Side-chain substitutions in a nanobody against a bacterial nucleotidyltransferase

The target was a nucleotidyltransferase family protein from Anaerovibrio lipolyticus.

Target sequence: MNEYFIKLKNFTLDFWQDSDVRIYLFGSWARGEARQSSDVDIAIESKSGVYIDSALEYKVNEFREALDNSDIIYIVDVVYMGMAAECLRSSIHQEGILWKS

Starting nanobody, numbered sequentially along the chain: QVQLVETGGGLVQAGGSLRLSCVASGGTDSIFFVGWFRQAPGKERDFVAGISISSGRAYYQDSVKGRFTISRDNAKNTVYLQMNSLKPEDTAVYYCKASVRRESGTYGTSDVWGRGTLVTVSS

In silico complex, binder last:
């Protein structure tokens, strides 16, 4: 397993460890189609069932900035599921790899 | 060694205003996000407002939108919370939190909290 990718996963789990969210890996990395330069797609889903949760909006953006201020080598695209289009939500639920429940 | 000091708390009547200040010192160049949180008696600490240091984008809890404004003065290493149209429900200890970039080889970031400042809103 790629040690740099493991570092990203651990960073993500640590950042969100006390939050009531599900976290999915999706996109090319989840499908096993990723190349060295592929962006990593991560989705954050509130367990509370609300589409827009202001308590999570700031934390999702804090996470994006935390990634930018870290030594993580990947470009990470973070999706907040509450704001995602229905087709993207369905795809993530069907094909995404659950990192945190 | 980032340190945060909150000031500006006090007693105010409903409908009144207060401005809180969060002054940062120590490795302040590593701060990338600052948030205000509050804890009412018997409640958990809840998010109130936050600001990105790099972009200046502000975020608000729904219950304070339109009444509270977060802003920054990077030259003074200070983040402000202007609280208008205060309600008794806003009574709480208000805490400042800074998100701080860690050095390479760690999980990336850490949080620093201030000691809090009490806001009491009387009816």

All structures and effects described here were predicted by computation, and none was measured in an experiment.

The first mutant carried G108L in the binder's CDR3, where glycine had only grazed target F11. It ranked worse than the starting design, which remained the current lead. The leucine lay against target D14, and a hydrocarbon beside a carboxylate probably offered little in return for the added bulk.

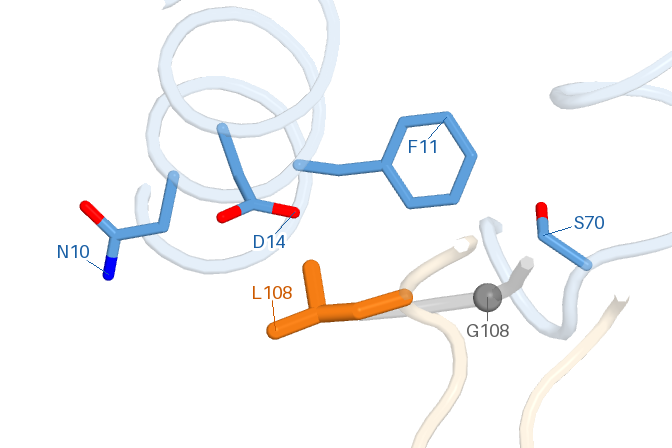
G108L with target N10, F11, D14 and S70; the old side chain is gray, the new one orange and the target residues blue. The close-ups each come from a single predicted structure, whose polar contacts are dashed; the text follows the consensus of the predictions, so the two can differ.

In CDR1, F32L replaced a ring that rested on the target helix at E65, A66 and N69. Computed binding went down sharply. The nanobody could no longer be placed reliably, suggesting that leucine, although hydrophobic, could not stand in for the broad aromatic face.

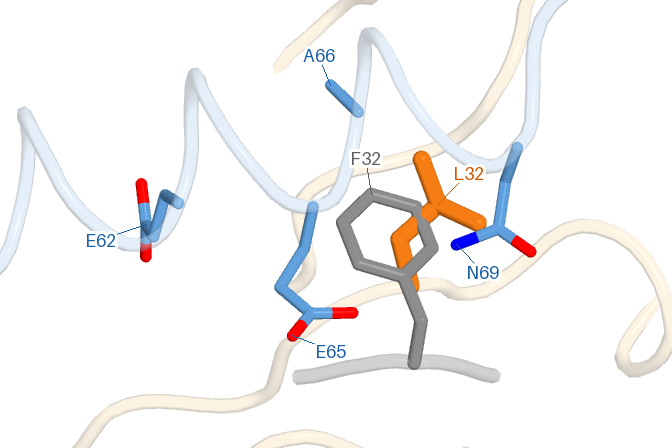
F32L with target E62, E65, A66 and N69.

The CDR3 substitution S99Y changed a serine that lay against target E62 and hydrogen-bonded to it. This mutant was far inferior by the score. No dependable binding mode emerged, perhaps because the long, rigid tyrosine exceeded the available space.

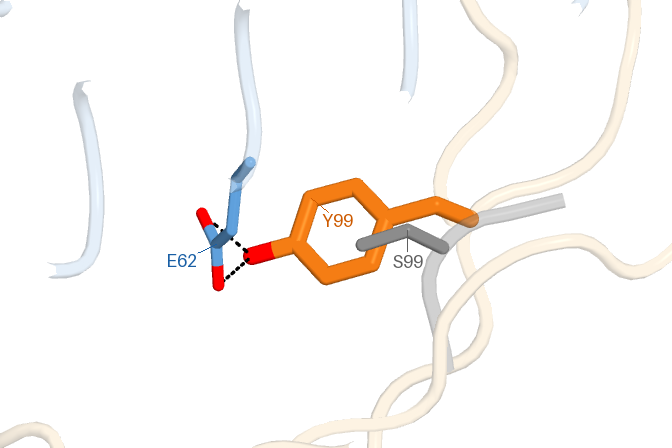
S99Y beside target E62.

F32V was combined with K97F, altering both the ring over target E65, A66 and N69 and a CDR3 lysine salt-bridged to target E62. The pair was predicted to destabilize the complex greatly, and its geometry became uncertain. Loss of aromatic surface or of the positive charge could each have been responsible.

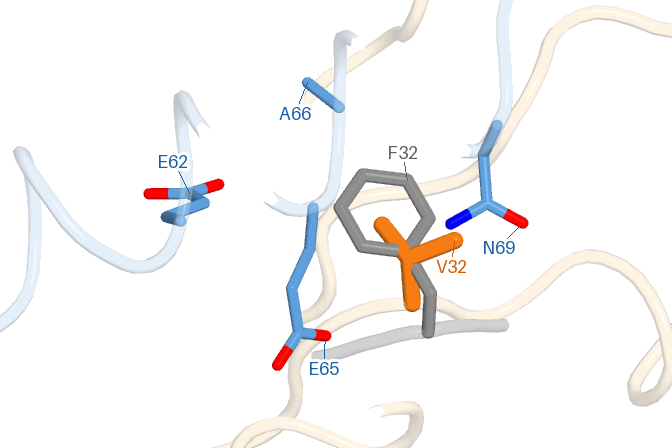
F32V overlaid on the earlier pose, with target E62, E65, A66 and N69.

Another mutant joined S52D, at a CDR2 serine hydrogen-bonded to target E65, with G108N, at the glycine near target F11. It ranked far worse and had no well-defined placement. Repulsion between aspartate and glutamate was a plausible cause, although the asparagine may also have contributed.

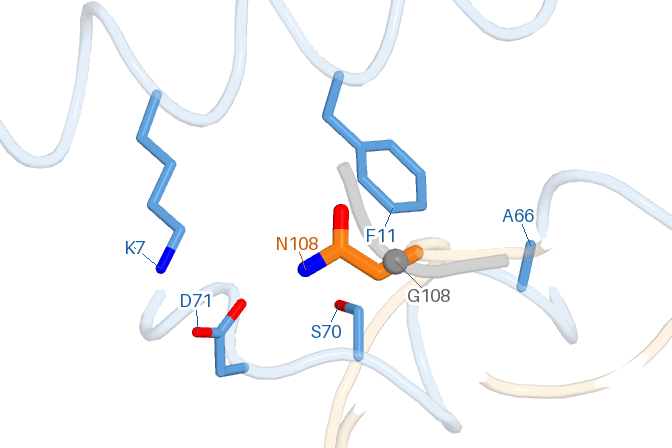
G108N overlaid on the earlier pose, with target K7, F11, A66, S70 and D71.

Y107I exchanged a CDR3 tyrosine that contacted target N10. Computed binding was essentially unchanged, and the starting design was kept. Isoleucine touched target N10 and D14, while binder D62 gained a hydrogen bond to target S54. The ring appeared dispensable in this setting.

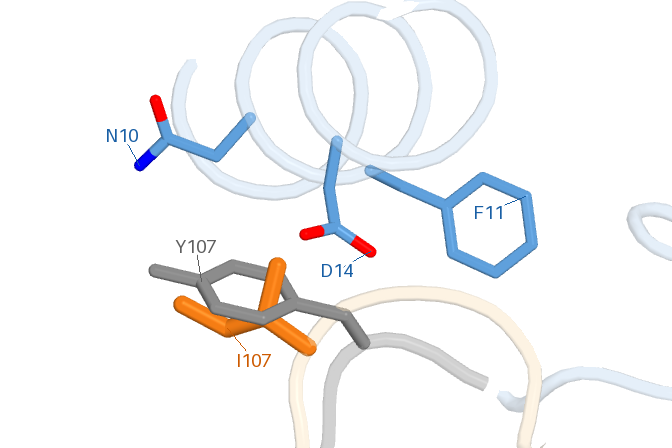
Y107I with target N10, F11 and D14.

In CDR1, F33T replaced a phenylalanine lying across target Y58, E62 and E65. The mutant ranked better and became the current lead. Threonine stayed in contact with both glutamates and hydrogen-bonded to E62. The backbone of binder V34 and G35 formed hydrogen bonds to target Y58, while in the framework F47 reached target S54 and F37 lost contact with Y58. A small hydrogen-bond donor probably suited this acidic patch better than a bulky ring.

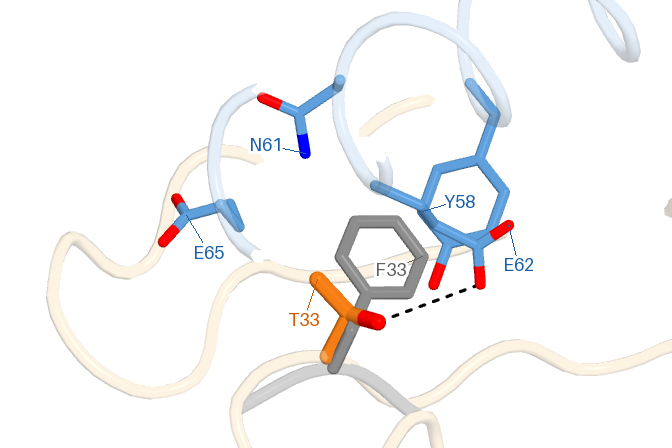
F33T with target Y58, N61, E62 and E65.

On this background, R101G and G108P changed a CDR3 arginine resting against target N69 and the glycine skimming target F11. Computed binding fell steeply, and no reliable arrangement was found. Adding flexibility at one point and rigidity at another may have reshaped the loop, but the two effects could not be separated.

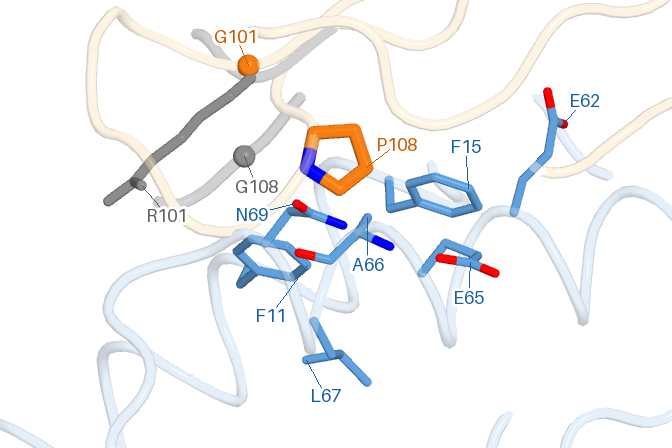
R101G and G108P overlaid on the earlier pose, with target residues including F11, F15, A66 and N69.

G50S added a side chain to a CDR2 glycine that lightly touched target Y58. The result was far inferior to the current lead by the score. Its orientation on the target was unresolved; possibly even serine crowded the space needed by the target tyrosine.

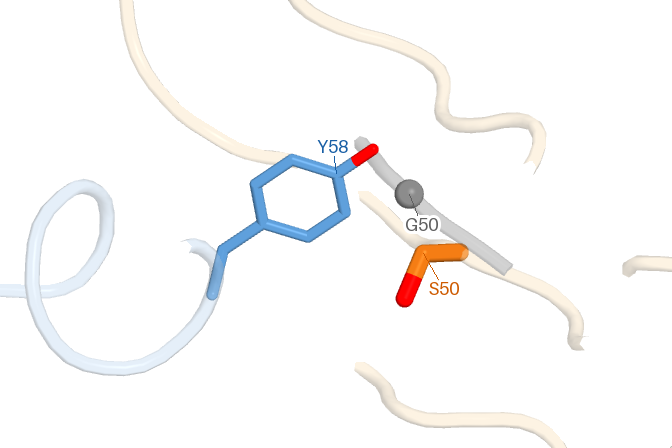
G50S beside target Y58.

G50W was then paired with G35L, at a CDR1 glycine whose backbone hydrogen-bonded to the same target Y58. The mutant ranked far worse and yielded no trustworthy complex. Crowding around Y58 again offered an explanation, although the effect of G35L alone remained unknown.

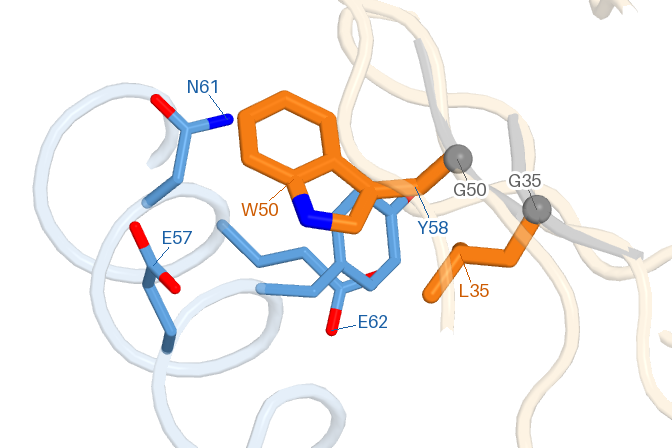
G35L and G50W overlaid on the earlier pose, with target E57, Y58, N61 and E62.

S99L replaced the CDR3 serine that hydrogen-bonded to target E62. Computed binding went up greatly, and this mutant, which retained F33T, became the current lead. Leucine lay against E62 and reached target F15, as did binder T109. Binder F37 regained target Y58, whereas V34 and G35 lost their backbone bonds to it and F32 parted from target E65. Covering the hydrophobic F15 apparently outweighed these losses, with leucine fitting where the larger tyrosine presumably had not.

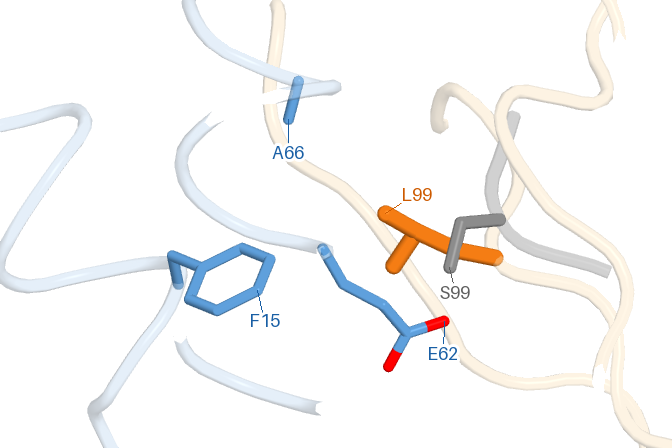
S99L with target F15, E62 and A66.

V34P altered a CDR1 valine that now made only marginal contact with target Y58. It was predicted to destabilize the complex severely. Proline remained at the edge of Y58, but the nanobody shifted. Binder F32 gained target E65, and T33 gained packing and a backbone hydrogen bond with Y58. Meanwhile binder F37, S52 and L99 lost their interactions with target Y58, E65 and F15, respectively. Proline probably distorted the backbone supporting the binding surface.

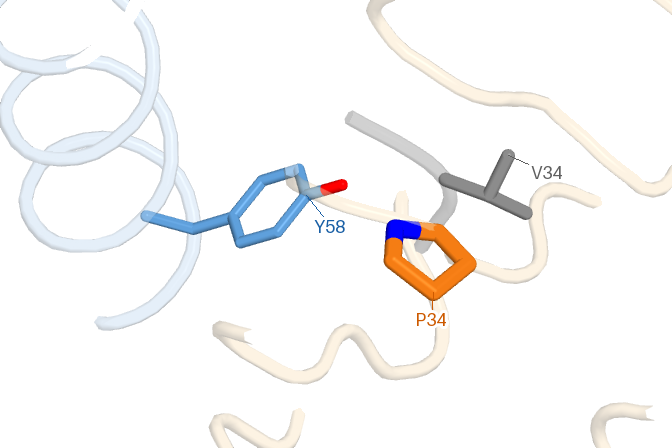
V34P beside target Y58.

I51Y and Y59W came together in CDR2. The isoleucine had scarcely reached target Y58, while the tyrosine contacted target Y58 and N61 and hydrogen-bonded to E65. The mutant ranked about level with the current lead and was not retained. Binder Y51 stayed peripheral, and W59 covered all three target residues without the hydrogen bond, so broader packing may have offset its loss.

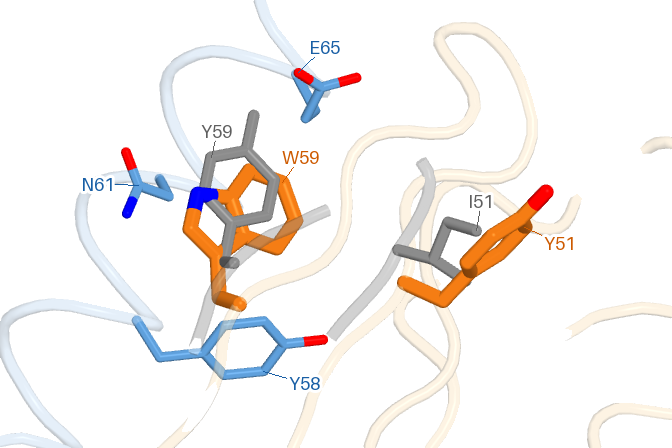
I51Y and Y59W with target Y58, N61 and E65.

T33A trimmed the threonine that touched target E62 and E65 and hydrogen-bonded to the former. Computed binding dropped markedly. Alanine contacted target Y58 instead, the backbone bonds from binder V34 and G35 returned, and binder R57 formed a salt bridge with target E57. However, binder F37 left Y58, and both L99 and T109 lost target F15. Threonine thus seemed to offer more than small size, perhaps aligning the interface through its hydroxyl.

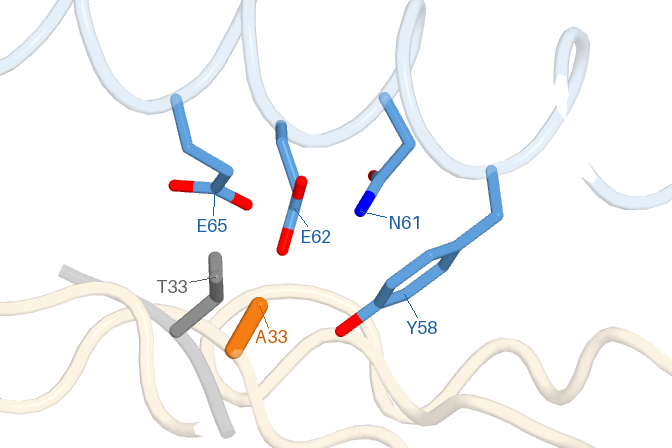
T33A with target Y58, N61, E62 and E65.

V34D and R101N changed binder residues in glancing contact with target Y58 and N69, respectively. Together they were far inferior by the score. Binder N101 remained peripheral, the D34 backbone and T33 hydrogen-bonded to target Y58, and binder R57 and Y59 engaged target E57. These gains apparently did not repay the lost packing of binder F37 against target Y58 and of T109 against target F15, though neither substitution could be blamed alone.

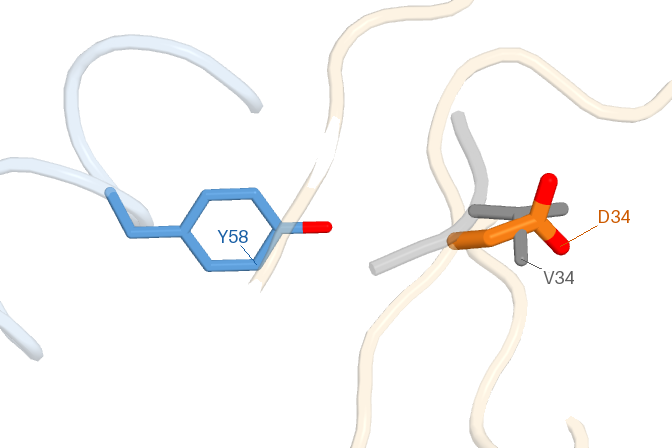
V34D beside target Y58.

I53W in CDR2 and E103S in CDR3 replaced residues with no persistent target contact. The pair was predicted to stabilize the complex and became the current lead. Neither new residue touched the target consistently, but binder Y107 gained packing and a hydrogen bond with target D71. Direct contacts did not explain the gain; an indirect loop adjustment or reduced negative charge near an acidic surface was possible.

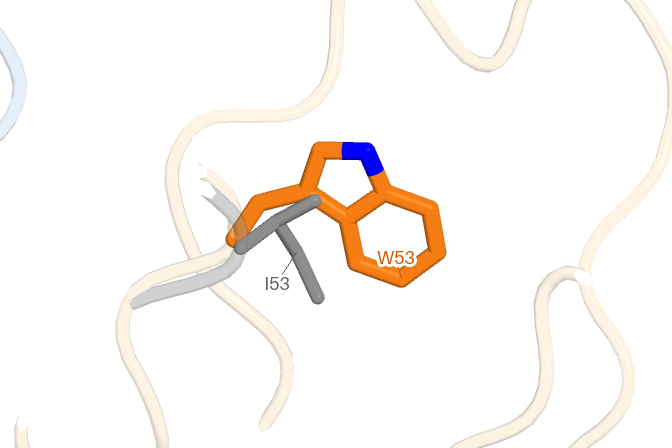
I53W, with no target residue near enough to be drawn.

The best design overall carried F33T, I53W, S99L and E103S. It ranked far better than the starting nanobody, and its interface was modelled with confidence.

Final sequence: QVQLVETGGGLVQAGGSLRLSCVASGGTDSIFTVGWFRQAPGKERDFVAGISWSSGRAYYQDSVKGRFTISRDNAKNTVYLQMNSLKPEDTAVYYCKALVRRSSGTYGTSDVWGRGTLVTVSS

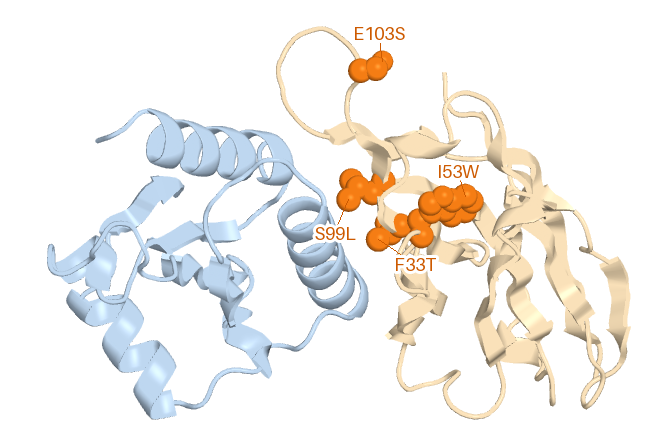
The final complex, with the target pale blue, the binder pale orange and the substituted side chains as orange spheres.

Taken together, the predictions favored meeting the target's acidic residues with hydrogen-bond donors and positive charges. Binder T33 and K97 served target E62, S52 and Y59 served target E65, and R102 and Y107 reached target D14 and D71. Around these, the models favored well-fitted nonpolar surface: aromatic F32 over target A66 and N69, the rings of F37, F47 and Y59 around target Y58, and a medium-sized aliphatic L99, aided by T109, against target F15. Binder positions 51, 59 and 107 showed some tolerance for change.

The predictions disfavored shrinking binder F32, reducing T33 to alanine, enlarging G50, and placing proline at 34, tyrosine at 99 or leucine at 108. Paired substitutions also cautioned, less conclusively, against acids at 34 or 52 and against removing K97. Once binder F37 met target Y58 and CDR3 covered target F15, computed binding favored preserving that packing over adding polar contacts elsewhere.